Ranked variants of a minibinder against D-ribose pyranase

The starting design is a 64-residue minibinder with three helices, and the model cannot place it reliably on its target, D-ribose pyranase. All structures and outcomes described here are computed predictions, plausible but untested by experiment.

Target sequence: MKKNTLLNSELSYVIATLGHTDEITICDAGLPIPDASQRIDLALIQGIPTFIDTVKATLTEMQIEGVIVAEEFKTVSPQMHDELMTLIAAEEAQCSKSITVSYIPHEEFKIHTRESKAIVRTGECTPYANVIFQSGVVF

Starting binder sequence: SEEEEPKKIIEEIFQIVEENKMKDFLAMLEYYYEKLKKLPKEDLEILKAEIIDKAEKAKKAANQ

Computed backbone of the complex, before any changes:
Amino acid sequence: MKKNTLLNSELSYVIATLGHTDEITICDAGLPIPDASQRIDLALIQGIPTFIDTVKATLTEMQIEGVIVAEEFKTVSPQMHDELMTLIAAEEAQCSKSITVSYIPHEEFKIHTRESKAIVRTGECTPYANVIFQSGVVF
Amino acid sequence: SEEEEPKKIIEEIFQIVEENKMKDFLAMLEYYYEKLKKLPKEDLEILKAEIIDKAEKAKKAANQ
């Protein structure tokens, strides 16, 4: 059995294969996902799984160095945005490494998700609750 | 009874997941079990339909 909280096999596989600077998107239930992208669809019903729970599980296995969110996330959904940033700050403290946070317009965010190795769809219904994580290295 | 019906639907959902060996969704449903118990019947029926759809998609992928 896996030791940490991330049990999903598709997401675990993708994380195990990431190279430096590769990206993964974790998105709300409504984000358009391009047909060519690898879709990891976790959504079952509204709120299952949540965005924050999915991020927490992912961060137990993925070393990150960068975070991209939409500008609209902070202004429209500030409570969940602040929850996410608290998790990122905890990662910086635990790893003793800086994590760069970038904000881009949502329309550009959607285009940028095409660079992700996988796009993980949650059951989250909070507007703009999407993040792109950029893989770092542990060395 | 009204209490028995939602419990029965949840039991059916877990049975479908176990019979189809959907281990990833089994773990997720166990994690959210307390939330599932609070869902109205209508939402549990939607969840059941979604689980069935995911099971059918997994069978199709395995046969290709």

Each round makes one or more swaps in the baseline, meaning the best binder so far, and is judged against it.

Round 1. What happens with F25E and L36I in helix 2, together with K54R in helix 3?

Result: Predicted affinity increases greatly, and this becomes the baseline. The binder now has a defined pose, in which Arg54 forms a salt bridge with target Asp41, hydrogen-bonds to the target backbone at Asp41 and Ala43, and lies against target Leu44. Ile36 meets target Ile48, while Glu25 only grazes target Leu44. No single swap can be credited.

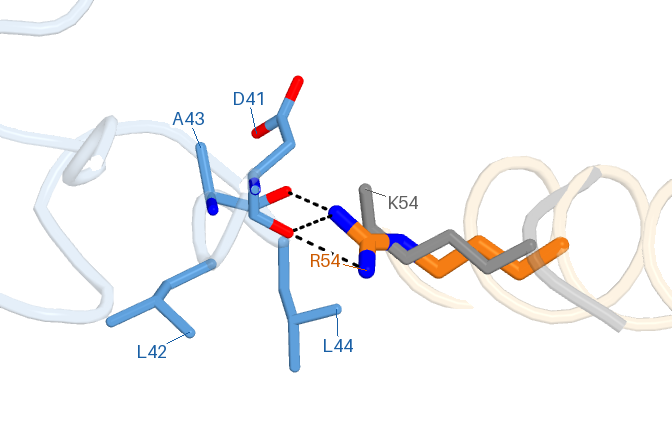
K54R beside target Asp41 to Leu44, with the old side chain gray, the new one orange and target residues blue. The close-ups each come from a single predicted structure, whose polar contacts are dashed; the description keeps to bonds found in a majority of the models.

Round 2. How does the binder fare with K35N, D43H and L47T?

Result: These swaps are predicted to impair binding severely. In the baseline, Lys35 hydrogen-bonds to the backbone of target Gly47, Asp43 rests on target Ile45, and Leu47 covers target Leu44 and Ile45. The variant has no reliable pose, perhaps because shorter side chains at 35 and 47 cover this loop poorly.

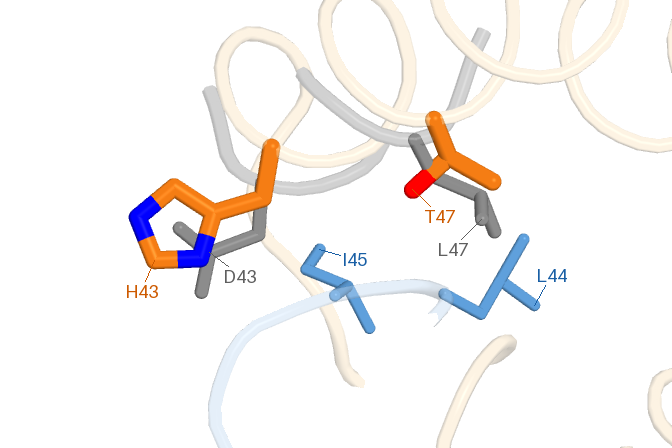
L47T and D43H near target Leu44 and Ile45.

Round 3. What does E25F, a return to the starting residue, do alone?

Result: Predicted affinity increases, and the swap is kept. Phe25 lies against target Leu44, which glutamate hardly reached, and a nonpolar ring probably suits that leucine better than a charge. Elsewhere, Asp24 gains a hydrogen bond to target Asn8 and Met28 picks up target Leu6 and Leu42, though Ala27 leaves target Leu7.

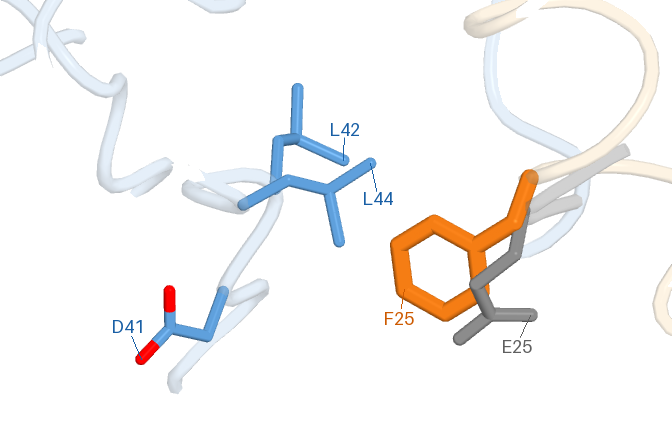
E25F with target Asp41, Leu42 and Leu44.

Round 4. What follows from P6K, L47V and R54K?

Result: The trio is predicted to improve binding and is carried forward. Lys54 keeps arginine's salt bridge and backbone hydrogen bonds and touches target Leu44. Arg54 sat close to target Arg121, so the swap may ease repulsion between like charges. Val47 holds target Ile45 but gives up target Leu44, and position 6 in helix 1 stays off the interface. The individual contributions cannot be separated.

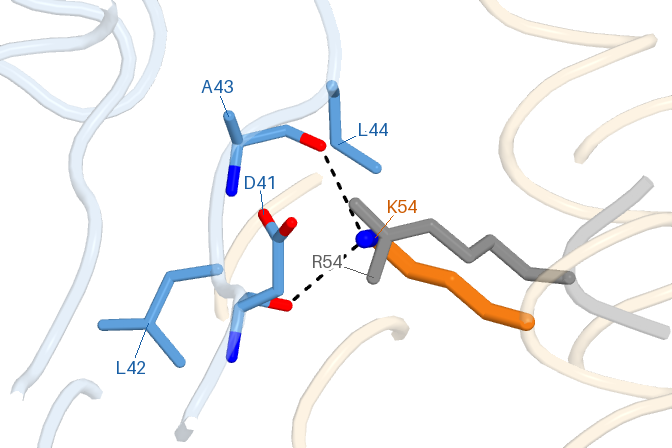
R54K beside target Asp41 to Leu44.

Round 5. What about D24S, V47I and A61E?

Result: Predicted affinity decreases sharply, and no dependable pose remains. Asp24 hydrogen-bonds to target Asn8 and Ser9 in the baseline, a network that serine may be too short to maintain. The extra bulk at 47, next to target Ile45, could also matter, whereas Ala61 has no lasting target contact to lose.

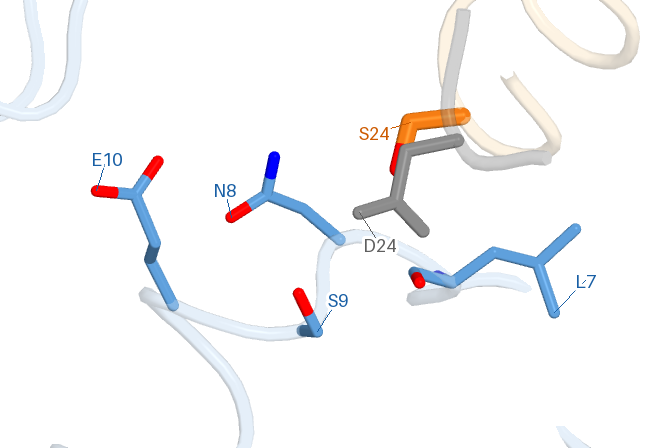
D24S beside target Leu7 to Glu10.

Round 6. How do F25Y, A27L and D43P affect the design?

Result: A large decrease in affinity is predicted. Tyr25 trades phenylalanine's packing against target Leu42 and Leu44 for a hydrogen bond to the backbone of target Asp41. Pro43 keeps little contact with target Ile45, Leu27 merely brushes target Leu6, and Asp24 loses its bond to target Asn8. The new hydrogen bond apparently cannot offset these losses.

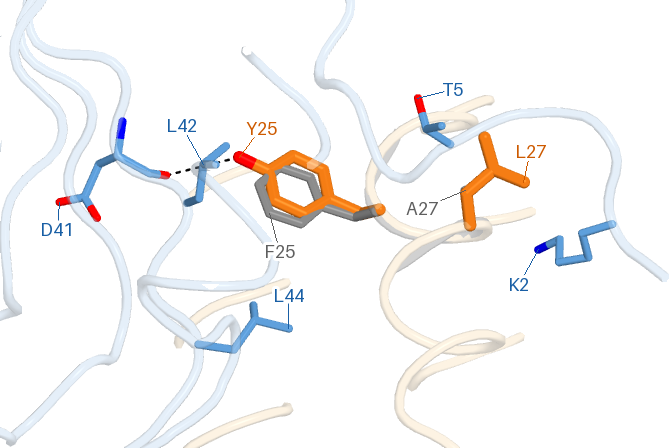
F25Y and A27L with target Thr5, Asp41, Leu42 and Leu44.

Round 7. What is the effect of K21N, D24S and F25W?

Result: The combination is predicted to impair binding. Ser24 still touches target Asn8 but lacks aspartate's hydrogen bonds. Trp25 covers the same two target leucines as phenylalanine, and loop position 21 makes no steady contact. Lys54 also loses its salt bridge and Tyr31 its contact with target Leu6, so the cost may be spread across the interface.

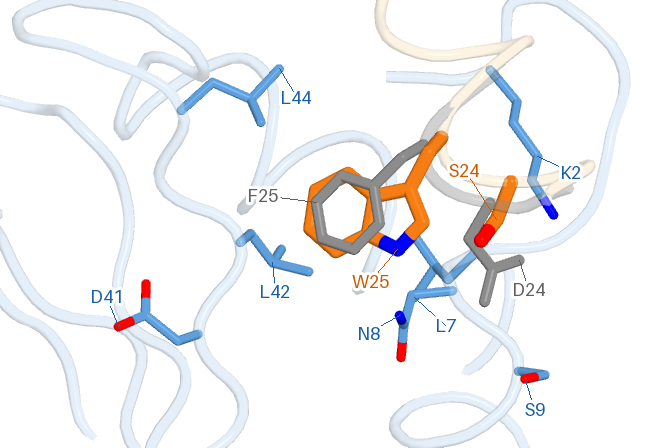
D24S and F25W with target Asn8, Ser9, Leu42 and Leu44.

Round 8. Where do I36E, V47M and K54R lead?

Result: Modelled affinity decreases greatly, and the placement becomes uncertain. Glu36 brings a charge near nonpolar target Ile48, and Met47 puts a longer chain where valine meets target Ile45. Arg54 was compatible with a defined pose earlier, which makes the other two swaps likelier causes.

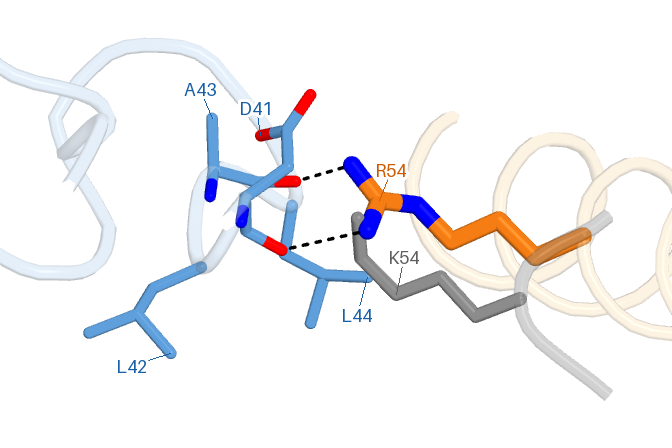
K54R with target Asp41, Leu42, Ala43 and Leu44.

Round 9. What does L39V do in the loop between helices 2 and 3?

Result: This one swap is predicted to impair binding severely. Leucine and valine both just skim target Ile45, but the binder's Ile46 loses its packing against that residue. Leu39 may therefore help position helix 3.

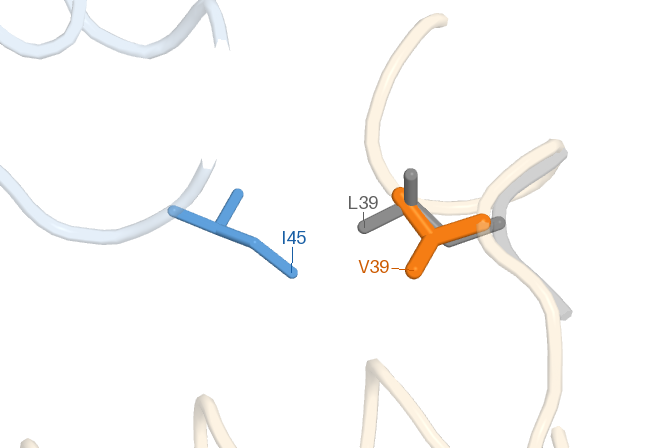
L39V near target Ile45.

Round 10. And L29F, in helix 2?

Result: Predicted affinity decreases steeply. Leu29 has only a glancing contact with target Leu44, and Phe29 has none that persists. The contacts do not explain so large an effect.

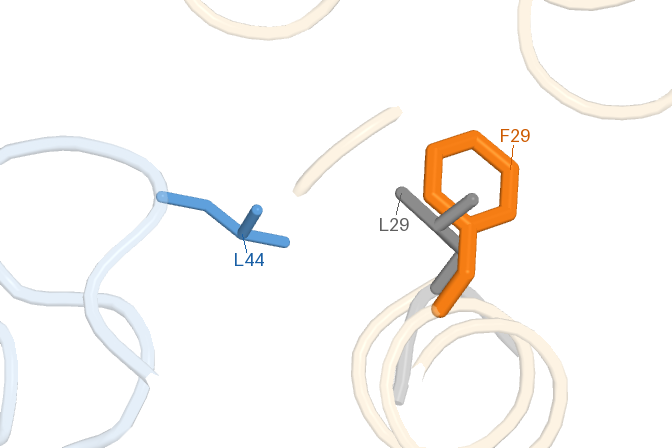
L29F near target Leu44.

Round 11. What comes of Y31F, Y32R and L39V?

Result: Binding is predicted to be greatly impaired, with no trustworthy pose. Both baseline tyrosines hydrogen-bond to target Asp53, and Tyr32 also lies over target Ile48 and Pro49. Phe31 lacks the hydroxyl and Arg32 the ring, but L39V is very costly alone, so their share is unknown.

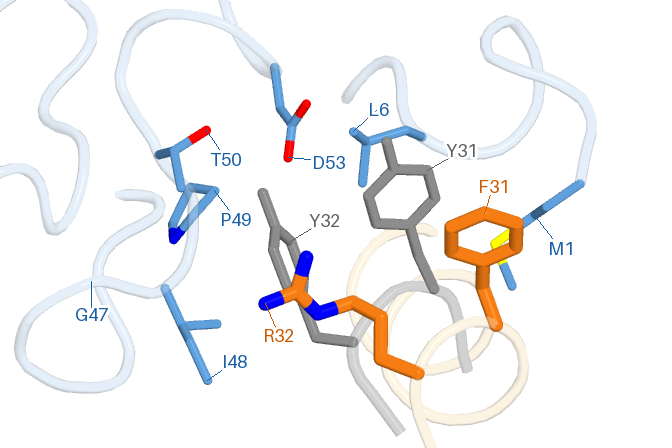
Y32R and Y31F laid onto the earlier design's pose, near target Leu6, Ile48, Pro49 and Asp53.

Round 12. How does the design respond to D24F, V47K and K54S?

Result: Computed affinity decreases by a wide margin, and the binder no longer settles in one place. Phenylalanine cannot reproduce the side-chain bonds to target Asn8 and Ser9, lysine brings a charge toward target Ile45, and serine cannot form a salt bridge with target Asp41. Any of these could contribute.

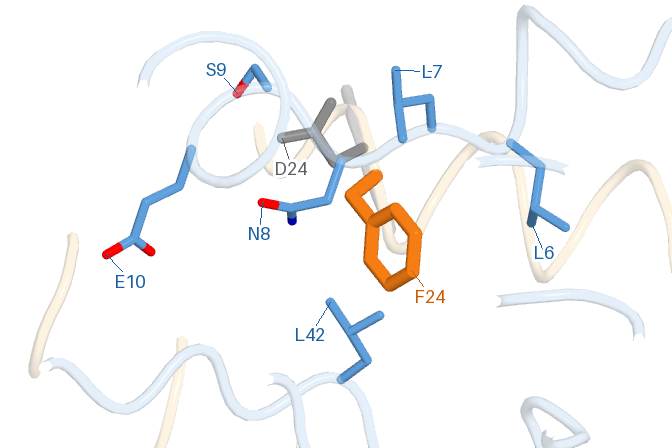
D24F laid onto the earlier design's pose, near target Asn8 and Ser9.

Round 13. What happens with Y32F alone?

Result: Removing this hydroxyl is predicted to impair binding greatly. The ring still rests on target Ile48 and Pro49, but the hydrogen bonds to target Asp53 and the backbone of target Thr50 disappear. Met28 and Tyr31 also lose target Leu6, and Asp24 its bond to target Asn8, suggesting that the hydroxyl helps seat all of helix 2.

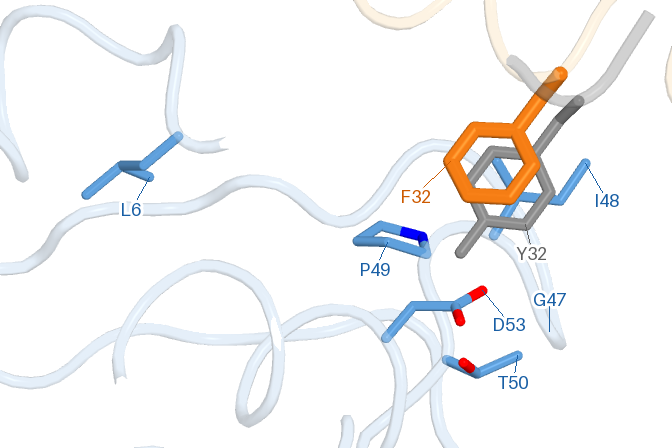
Y32F with target Ile48, Pro49, Thr50 and Asp53.

Round 14. What do D24S, M28Y and Y32M do together?

Result: Predicted affinity decreases heavily, leaving no clear pose. Baseline Met28 nestles among target Leu6, Leu42, Leu44 and Pro49, where a rigid tyrosine may not fit. The other swaps remove the hydrogen-bonding groups of Asp24 and Tyr32, so the cause is not isolated.

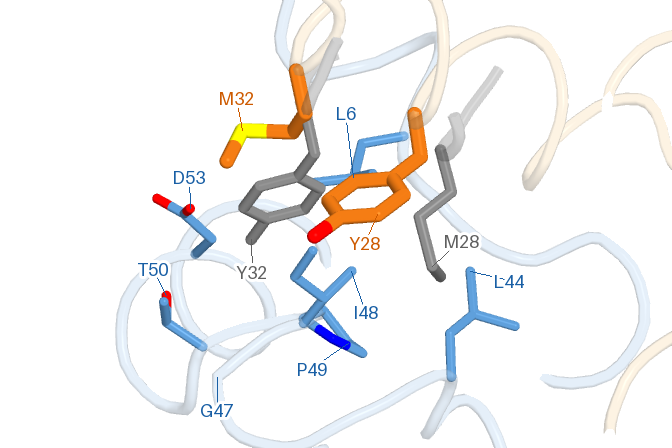
Y32M and M28Y laid onto the earlier design's pose, near target Leu6, Leu44, Pro49 and Asp53.

Round 15. How does A27N fare?

Result: Predicted affinity is essentially unchanged, and the baseline keeps alanine. Ala27 grazes target Thr5, while Asn27 grazes target Lys2 and Thr5. This position on the rim seems to have room for a small polar group without benefiting from it.

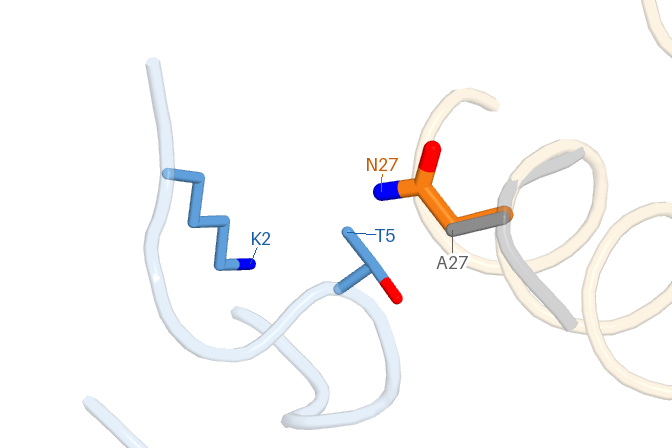
A27N near target Lys2 and Thr5.

Round 16. What is the effect of V47S?

Result: The swap is predicted to impair binding severely, and the model cannot settle on a pose. Valine offers target Ile45 a branched, nonpolar surface that serine lacks. With nothing else changed, this points to a need for hydrophobic packing at 47.

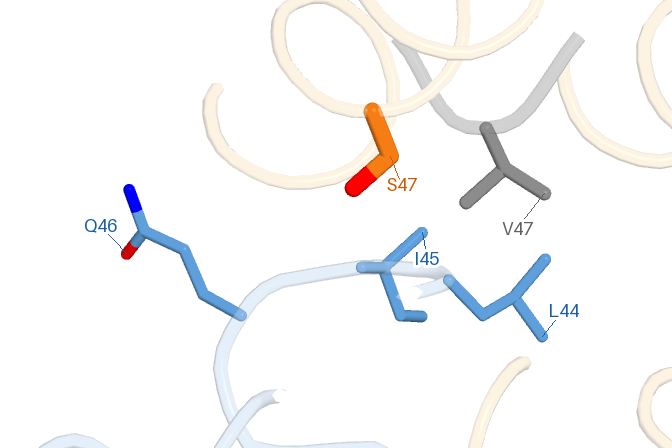
V47S beside target Leu44, Ile45 and Gln46.

Round 17. What about E11K, I36L and E50N?

Result: Predicted binding holds about level, and the swaps are not adopted. Asn50 keeps glutamate's contact with target Leu44 and adds a hydrogen bond to its backbone, while Leu29 and Val47 also close onto that leucine. Leu36, like isoleucine, only brushes target Ile48, and position 11 stays off the interface. The added contacts bring no evident net gain.

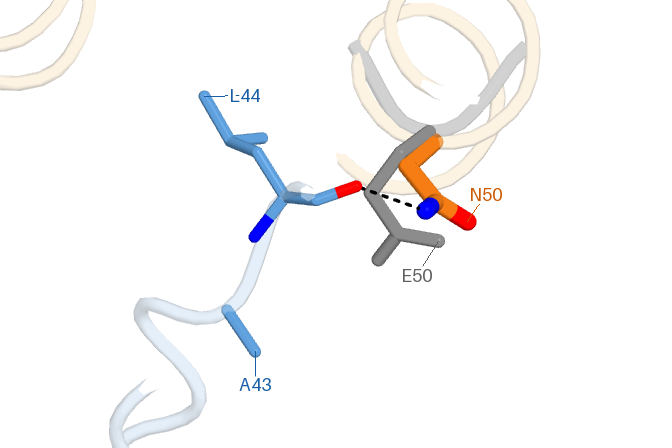
E50N beside target Ala43 and Leu44.

Round 18. What does E50D do?

Result: Predicted affinity decreases greatly. Aspartate keeps the charge but is one carbon shorter, and packing against target Leu44 dwindles to a light touch. Lys54 also loses its salt bridge and backbone bond to target Asp41, and its contact with target Leu44. Glu50 may thus both cover the leucine and support Lys54, one helical turn away.

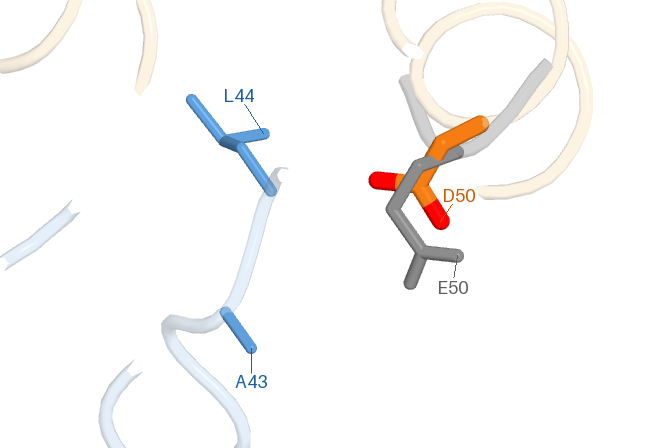
E50D beside target Ala43 and Leu44.

The best design overall is the one from round 4, with a predicted affinity far above that of the start. Since positions 25 and 54 return to their starting residues, its net swaps are P6K, L36I and L47V, none of which is tested alone.

Final binder sequence: SEEEEKKKIIEEIFQIVEENKMKDFLAMLEYYYEKIKKLPKEDLEIVKAEIIDKAEKAKKAANQ

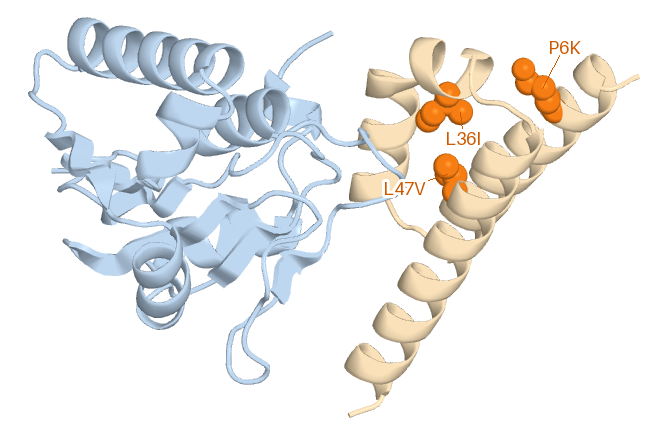
The final complex, with the target pale blue, the binder pale orange and side chains that differ from the start as orange spheres.

What does this target want from a binder? The predictions favor nonpolar cover for the target loop from Leu42 to Pro49, flanked by polar anchors. On binder helix 2, that means Phe25 against target Leu42 and Leu44, with flexible Met28 alongside. Asp24 bonds to target Asn8 and Ser9, Tyr31 and Tyr32 to target Asp53, and Lys35 to the backbone of target Gly47. Among these anchors, the evidence is clearest for the Tyr32 hydroxyl.

On helix 3, the predictions favor nonpolar Val47 joining Asp43 and Ile46 around target Ile45, Glu50 and Ile51 against target Leu44, and Lys54 pairing with target Asp41. They argue against glutamate at 25, phenylalanine at 32, serine at 47 and aspartate at 50. They also favor keeping Leu29 and Leu39, where the swaps tried are costly even though these residues scarcely touch the target.